# Fitting a nanobody to a DinB-like protein

The surface covered by this nanobody was a patch of helix and adjoining loop on a DinB-like domain-containing protein from Chloroflexota. It brought together stretches far apart in sequence, offering a mixture of charged side chains, small hydrophobic spots and accessible backbone.

Target sequence: MGVGTISNAVYDRIGGVLERALTGLTLEQLTTQPAGPESNPIGWVAWHLARTQDHNYSILLNKPSLWVEKKWHEQFNLPENTGTGNGDSLEIVRAFDPINSDMLLSYFKAARERSREFLDNLTEEDLDSPSPESMRERDQILKVTIARVTGDLMQHIGQIAYIRGLVDEHGWYGA

Starting nanobody: DVQLQASGGGSVQAGGSLRLSCVASQNDVSGYVMGWYRQVPGSQRERVALIGPHIIRYAGSVEGRFTISRDNAKNSIYLQMNNLKPEDSAVYYCRAVYGFSYWGQGTQVTVSS

A model of the two together, with the target as the first chain:
Amino acid sequence: MGVGTISNAVYDRIGGVLERALTGLTLEQLTTQPAGPESNPIGWVAWHLARTQDHNYSILLNKPSLWVEKKWHEQFNLPENTGTGNGDSLEIVRAFDPINSDMLLSYFKAARERSREFLDNLTEEDLDSPSPESMRERDQILKVTIARVTGDLMQHIGQIAYIRGLVDEHGWYGA
Amino acid sequence: DVQLQASGGGSVQAGGSLRLSCVASQNDVSGYVMGWYRQVPGSQRERVALIGPHIIRYAGSVEGRFTISRDNAKNSIYLQMNNLKPEDSAVYYCRAVYGFSYWGQGTQVTVSS
Repeated sequence: MGVGTISNAVYDRIGGVLERALTGLTLEQLTTQPAGPESNPIGWVAWHLARTQDHNYSILLNKPSLWVEKKWHEQFNLPENTGTGNGDSLEIVRAFDPINSDMLLSYFKAARERSREFLDNLTEEDLDSPSPESMRERDQILKVTIARVTGDLMQHIGQIAYIRGLVDEHGWYGA
Repeated sequence: DVQLQASGGGSVQAGGSLRLSCVASQNDVSGYVMGWYRQVPGSQRERVALIGPHIIRYAGSVEGRFTISRDNAKNSIYLQMNNLKPEDSAVYYCRAVYGFSYWGQGTQVTVSS
């Protein structure tokens, strides 16, 4: 049993929750701010989750991001140099166009293959190896980097699950 | 609650122009992100253009041909649509976002070849 087995199970659970949360949501439901005007819409958090997975695991694999290499930026009608969403203003968050649920899920699934590739080949010896140089200001040791990235994605899927409950309560137009 | 009234749709030949207007009922929509969306039967609504206090965004298919603008004194946004193509035919909806979102009634744009 490989050292990445538990981490892979966590990422598979994230994918399952994401699919359940987003399937069938309209563009309005993906872009509304049901927790208030200073909160993130579910579509932006879902994009941020997928974009962050792509970014971190592409660095770990020493590959160009899928955002650039597979032109996901074109699918979202955003520049190639778009960041991960960290530090985005509320105006930018409100203006984010998720396109639709299927686009968000497709990008997550592509990013999930990056994390799967890395984790499937992870060895016990690798765990105490130095992190990639670009990541060392945050984490010096690879196992700590993996824990941080995994924990960050878990935080975001928790946010998505919470917003999803608010969207049901607030997402229907009255008749 | 914000109520939005969209107008300005119609029929034109390819290459023609139309200007859509959307008036909001609220006195202060200056903090809102507002925009235009369109929908063809059998498809989901797609974003065409949007305008916030400091940003403007366009769909790639309309960039260079459409211009969104805002007049906060009139609580209005506009979409100037130039060099129209048959694929621009759709029902156009205006939207305002600040927390919840609000939609106007659609206005039909039909572009004949």

All structures and effects on binding described here were computed predictions, not measurements. Residues are numbered sequentially along each chain, with no antibody numbering scheme.

In the starting model, the nanobody's CDR2 gathered around target E91 and A95, while CDR3 reached target T31, T32, Q33, P37 and R94. V33 of CDR1 also rested against target R94. The framework joined in, with Y37 against target L27, W103 against target E28, and R47 at target A95 and D97. Each design was made from the current lead, the best sequence up to that point, and compared with it.

## Design 1: G99Q

The bottom line on G99Q, in CDR3, was improved predicted binding. The glycine had used its backbone to hydrogen-bond with target T32 and Q33. Glutamine kept backbone bonds to both, added a side-chain hydrogen bond to the backbone of Q33, and lay against target Q33, G36 and P37. Binder R95 also gained contact with target L27.

The likely explanation was that glycine had left room beside this target loop, which a long polar side chain could fill while pairing with the main chain. This design became the current lead.

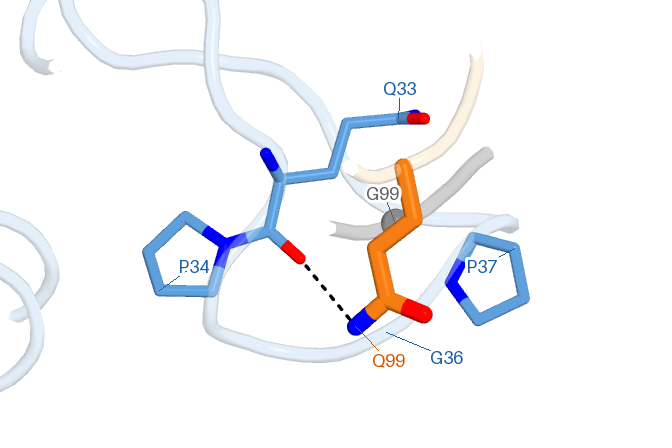
Binder mutation G99Q, with the old residue in gray, the new side chain in orange, and target Q33, P34, G36 and P37 in blue. Throughout, dashed lines are the polar contacts of just the one model drawn; the text follows the consensus of the predictions, so the two can differ.

## Design 2: D28P and F100Y

Carrying D28P in CDR1 and F100Y in CDR3, the modelled complex appeared more stable than the current lead. Binder position 28 had no consistent contact with the target before or after, and the ring at position 100 only grazed target T32, with or without its hydroxyl.

The contacts therefore did not explain the gain. Proline may have stiffened CDR1, or tyrosine may have suited an exposed position, but neither was tested alone. Both mutations were carried forward.

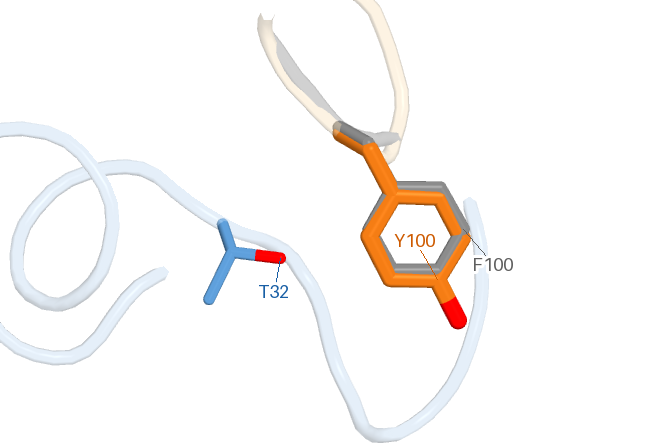
Binder mutation F100Y beside target T32.

## Design 3: I55Q and Y100H

Introducing I55Q in CDR2 and Y100H in CDR3 gave a steep decline in predicted binding, and the nanobody could no longer be placed reliably. In the current lead, binder I55 lay against target E91 and I92 and hydrogen-bonded to E91 through its backbone, whereas Y100 only brushed target T32.

Putting a polar amide in place of a hydrophobic contact was a plausible cause, although the histidine could have contributed too. Neither mutation was kept.

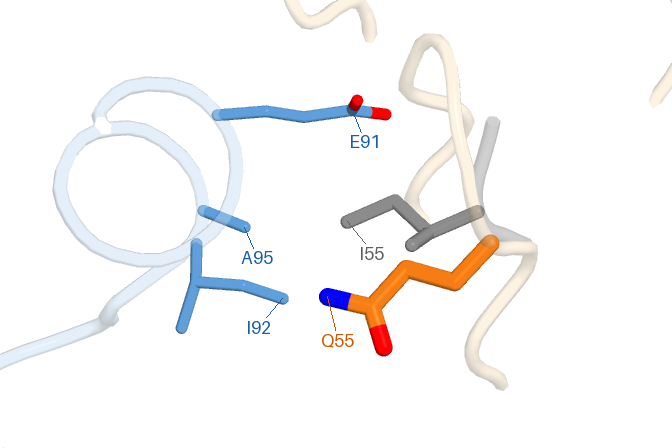
Binder mutation I55Q, laid onto the current lead's pose, with target E91, I92 and A95.

## Design 4: V33P and I55M

The variant with V33P in CDR1 and I55M in CDR2, modelled with the target, was seemingly a much weaker binder. It found no convincing orientation, leaving only the old contacts to interpret: binder V33 against target R94 and A95, and binder I55 against target E91 and I92.

Both mutations thus altered residues facing the same target helix. Proline removes a backbone NH and restricts the chain, while methionine is longer and more flexible than isoleucine. Either might have spoiled the fit, and both were dropped.

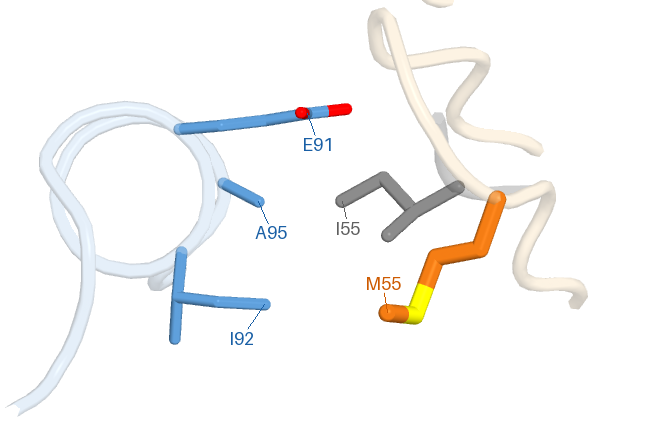
Binder mutation I55M, superimposed on the current lead's pose, near target E91, I92 and A95.

## Design 5: I55L

For I55L alone, the verdict was poorer predicted binding. Leucine preserved the backbone hydrogen bond to target E91 and the packing against E91 and I92, and even reached target A95. However, binder R47 lost its hydrogen bond to the backbone of that alanine.

Leucine branches one carbon farther out than isoleucine, and that change of shape may have disturbed the neighbouring framework contact. Hydrophobicity alone was apparently not enough here, and the current lead kept I55.

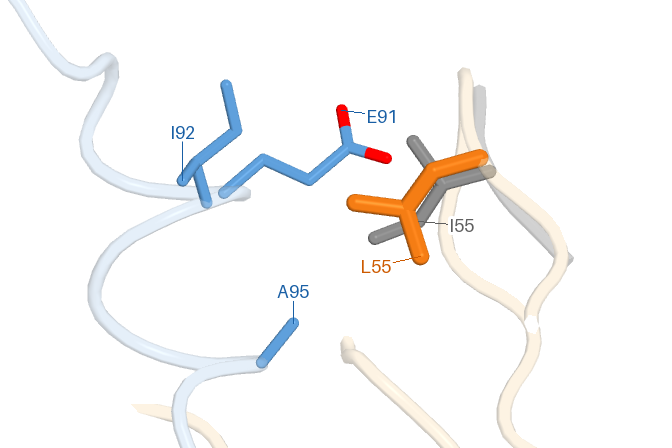
Binder mutation I55L with target E91, I92 and A95.

## Design 6: S101G

With S101G in CDR3, the predicted complex looked far less stable than the current lead and had no well-defined arrangement. The serine had made only glancing contact with target E28 and T31, too little to account for so large a loss.

Glycine removes the hydroxyl and frees the backbone, so one possibility was that serine helped hold CDR3 in shape. The mutation was discarded.

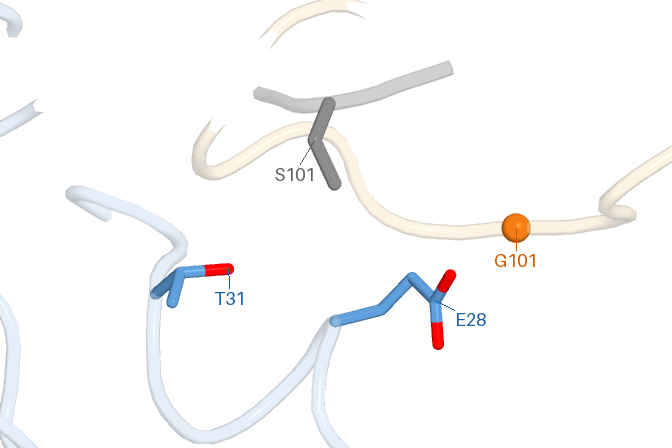
Binder mutation S101G, laid onto the current lead's pose, beside target E28 and T31.

## Design 7: I55Y and S101D

Putting in I55Y and S101D together brought a sharp fall in expected binding, with no trustworthy placement of the nanobody. Tyrosine introduced a bulky ring where isoleucine had fitted against target E91 and I92. Aspartate introduced a negative charge where serine had sat near target E28 and T31.

Crowding and charge repulsion were both reasonable suspects, but this design could not separate them. The current lead stood.

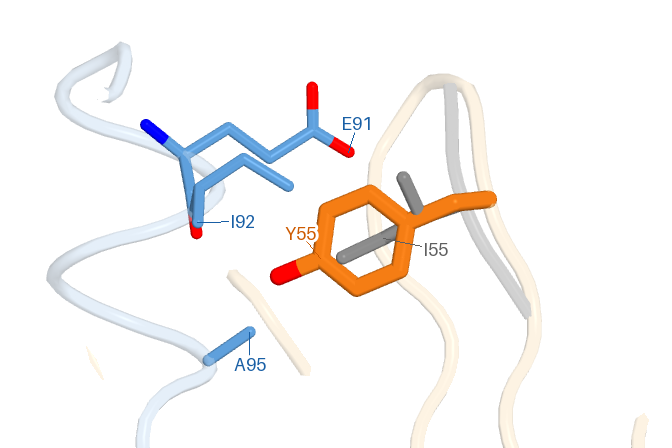
Binder mutation I55Y, overlaid on the current lead's pose, with target E91, I92 and A95.

## Design 8: R57L

Modelled in complex with the target, the CDR2 variant R57L seemed a weaker binder. Arginine had skimmed target L78, I92 and A95, whereas the shorter leucine skimmed only A95. Binder R47 gained a hydrogen bond to the backbone of target N77, which evidently did not compensate.

Such light contacts offered only a partial explanation. A long, charged side chain may simply have suited the rim of the interface better than a hydrophobic one. R57 stayed.

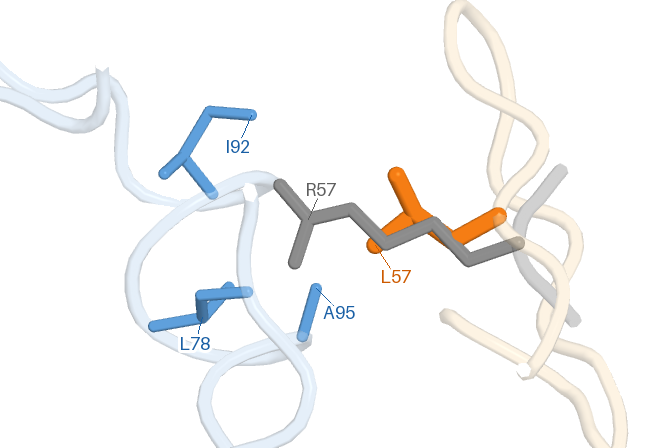
Binder mutation R57L with target L78, I92 and A95.

## Design 9: Y98E and Y100R

The net result of Y98E and Y100R, both in CDR3, was poorer computed binding. The ring of binder Y98 had rested on target R94, but glutamate made only faint contact with R94 and Q33 and formed no salt bridge. Arginine at position 100 remained at the margin of target T32.

Binder Q99 also lost its backbone hydrogen bond to target T32 and its side-chain bond to target Q33, and binder V33 came away from target A95. A salt bridge appeared between binder R47 and target D97. Together the mutations seemed to have unsettled CDR3, and neither was retained.

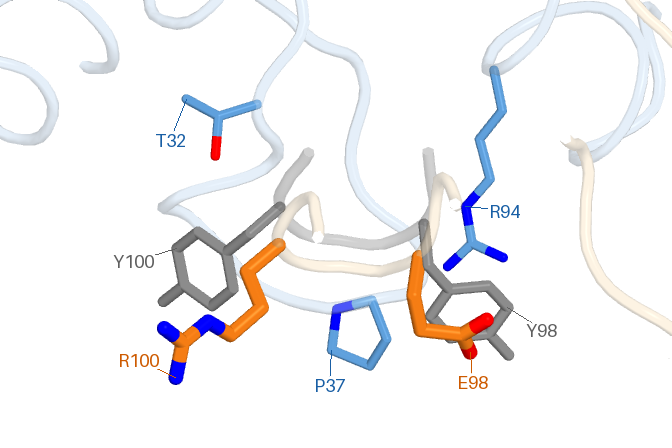
Binder mutations Y98E and Y100R with target T32, P37 and R94.

## Design 10: S101D

Carrying S101D alone, the complex was predicted to be much less stable than the current lead, and its geometry was uncertain. This mutation was therefore sufficient for a loss like that in design 7, leaving the effect of I55Y unknown.

Repulsion from target E28 might have contributed. Since uncharged glycine had also fared badly, though, a need for serine's small, neutral hydroxyl side chain was the broader explanation. The serine remained.

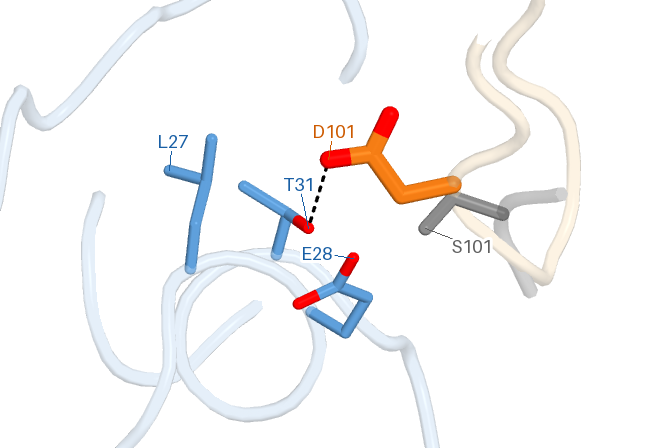
Binder mutation S101D near target L27, E28 and T31.

## Design 11: I55K

Introducing I55K produced a large drop in predicted binding. Lysine might have seemed a natural partner for target E91, but no dependable binding mode emerged.

The isoleucine had supplied a compact nonpolar surface against target E91 and I92. Taken with the leucine result, this suggested that the site favored its particular shape, and that a flexible, charged chain was a still poorer substitute. The current lead was unchanged.

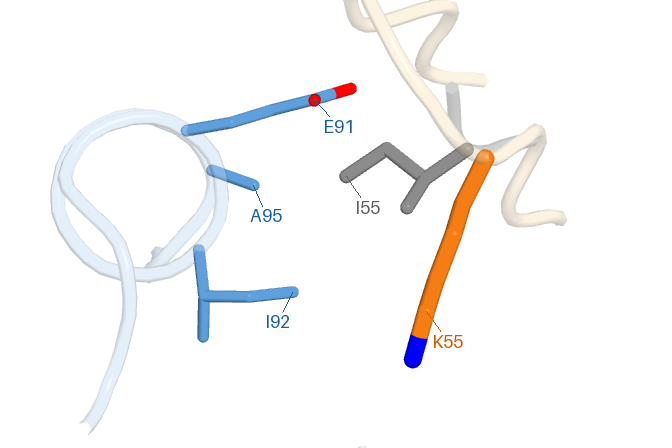
Binder mutation I55K, laid onto the current lead's pose, beside target E91, I92 and A95.

## Design 12: S101R

The S101R variant came out of the modelling as an apparently far weaker binder, without a settled position on the target. Arginine offered a charge complementary to nearby target E28, but was much larger than the serine it replaced.

Removing the side chain, making it acidic and making it basic had now all been very costly. That pointed to a local requirement for size and hydrogen bonding more than for charge. S101 was again retained.

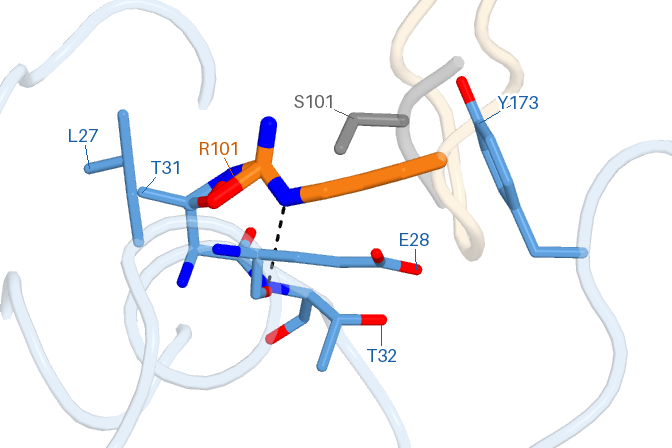
Binder mutation S101R with target L27, E28, T31, T32 and Y173.

## Design 13: V97Q

The bottom line on V97Q, in CDR3, was better predicted binding. Valine had simply leaned against target R94, whereas glutamine hydrogen-bonded to its backbone. The backbone of neighbouring binder Y98 also gained a hydrogen bond to R94, while binder W103 lost its packing against target E28.

As at position 99, a neutral amide had reached the target's main chain, and the added polar anchoring probably outweighed the lost packing. This design became the current lead.

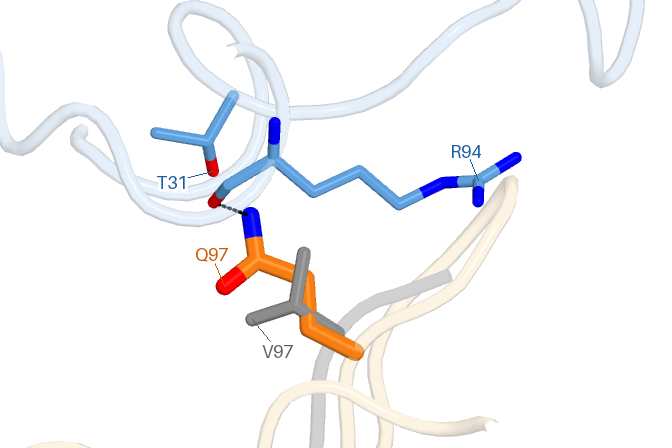
Binder mutation V97Q with target T31 and R94.

## Design 14: H54D and Q97K

With H54D in CDR2 and Q97K in CDR3, the modelled complex appeared far less stable than the current lead. Histidine had both packed against and hydrogen-bonded to target E91. Aspartate kept only the backbone bond and placed a negative charge close to that glutamate.

Lysine at position 97 abandoned the backbone of target R94 for that of T31, and binder Y98 lost its bond to R94. Binder I55 came off target I92, and binder Y37 exchanged packing on target L27 for a hydrogen bond to target D97. Repulsion and lost anchoring could each have mattered, and neither mutation was kept.

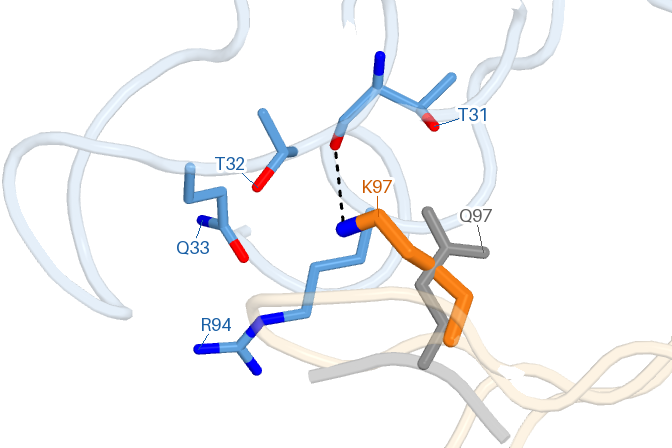
Binder mutation Q97K with target T31, T32, Q33 and R94.

## Design 15: Y100M

Making the Y100M mutation led to a severe decline in expected binding. Tyrosine had only lightly touched target T32 and P34, and methionine made no persistent contact. The larger changes lay elsewhere: binder Q44 lost its hydrogen bond to target N100, binder I55 its packing on target I92, and binder R95 its salt bridge to target E28.

These scattered losses suggested that the ring supported the shape of CDR3, and through it the seating of the whole nanobody. The mutation was dropped.

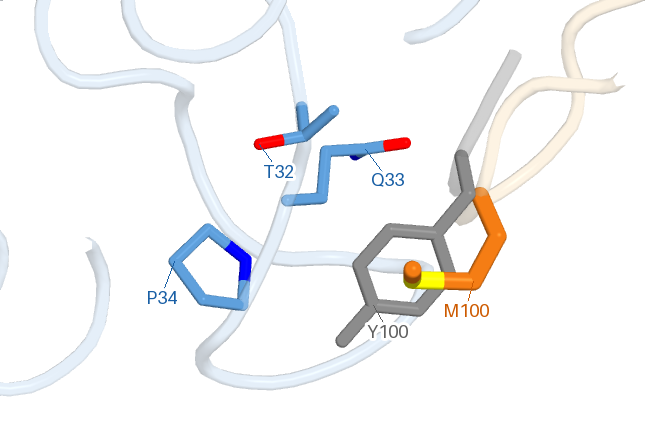
Binder mutation Y100M beside target T32, Q33 and P34.

## What the target favored

The best design overall was design 13, carrying D28P, V97Q, G99Q and F100Y. It was predicted to bind far better than the starting nanobody, with a confidently modelled interface.

Final nanobody: DVQLQASGGGSVQAGGSLRLSCVASQNPVSGYVMGWYRQVPGSQRERVALIGPHIIRYAGSVEGRFTISRDNAKNSIYLQMNNLKPEDSAVYYCRAQYQYSYWGQGTQVTVSS

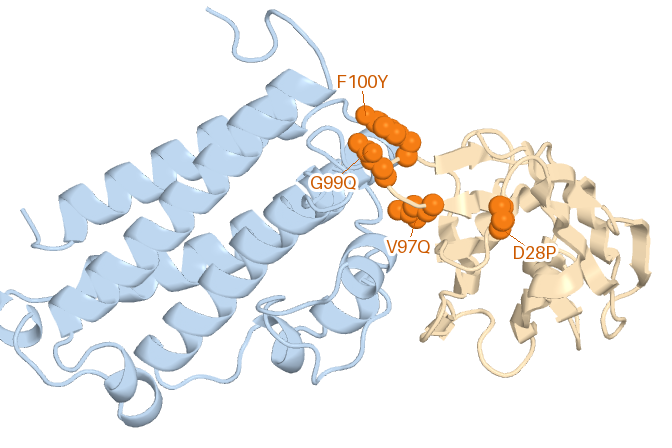
The final complex, with the target in pale blue, the binder in pale orange, and the side chains changed by D28P, V97Q, G99Q and F100Y as orange spheres.

The predictions favored a CDR3 that hydrogen-bonded to the target's backbone, with glutamine at binder position 97 reaching target R94 and glutamine at 99 reaching target Q33. Around these they favored tyrosine at 100 and serine at 101, which hydrogen-bonded to target E28 in the final model. In CDR2 they preferred isoleucine at 55, against target E91 and I92, and arginine at 57 on the rim. Binder H54 on target E91, and V33 and Y98 on target R94, also looked worth keeping, although each was changed only alongside another mutation.

The rest of the interface was never varied. It included binder R95 at target E28 and T31, Y37 and W103 on target L27, R47 at target A95 and D97, L50 on target A95, P53 on target E91, and Q44 at target N100.

The predictions argued against reshaping or charging binder position 55, exchanging the ring at 100 for a flexible chain, and putting glycine or a charged residue at 101. An acid facing target E91 was probably also best avoided. Simply offering an opposite charge to a target side chain brought no predicted gain in these designs, and the clearest gains came from neutral amides long enough to reach the target's backbone.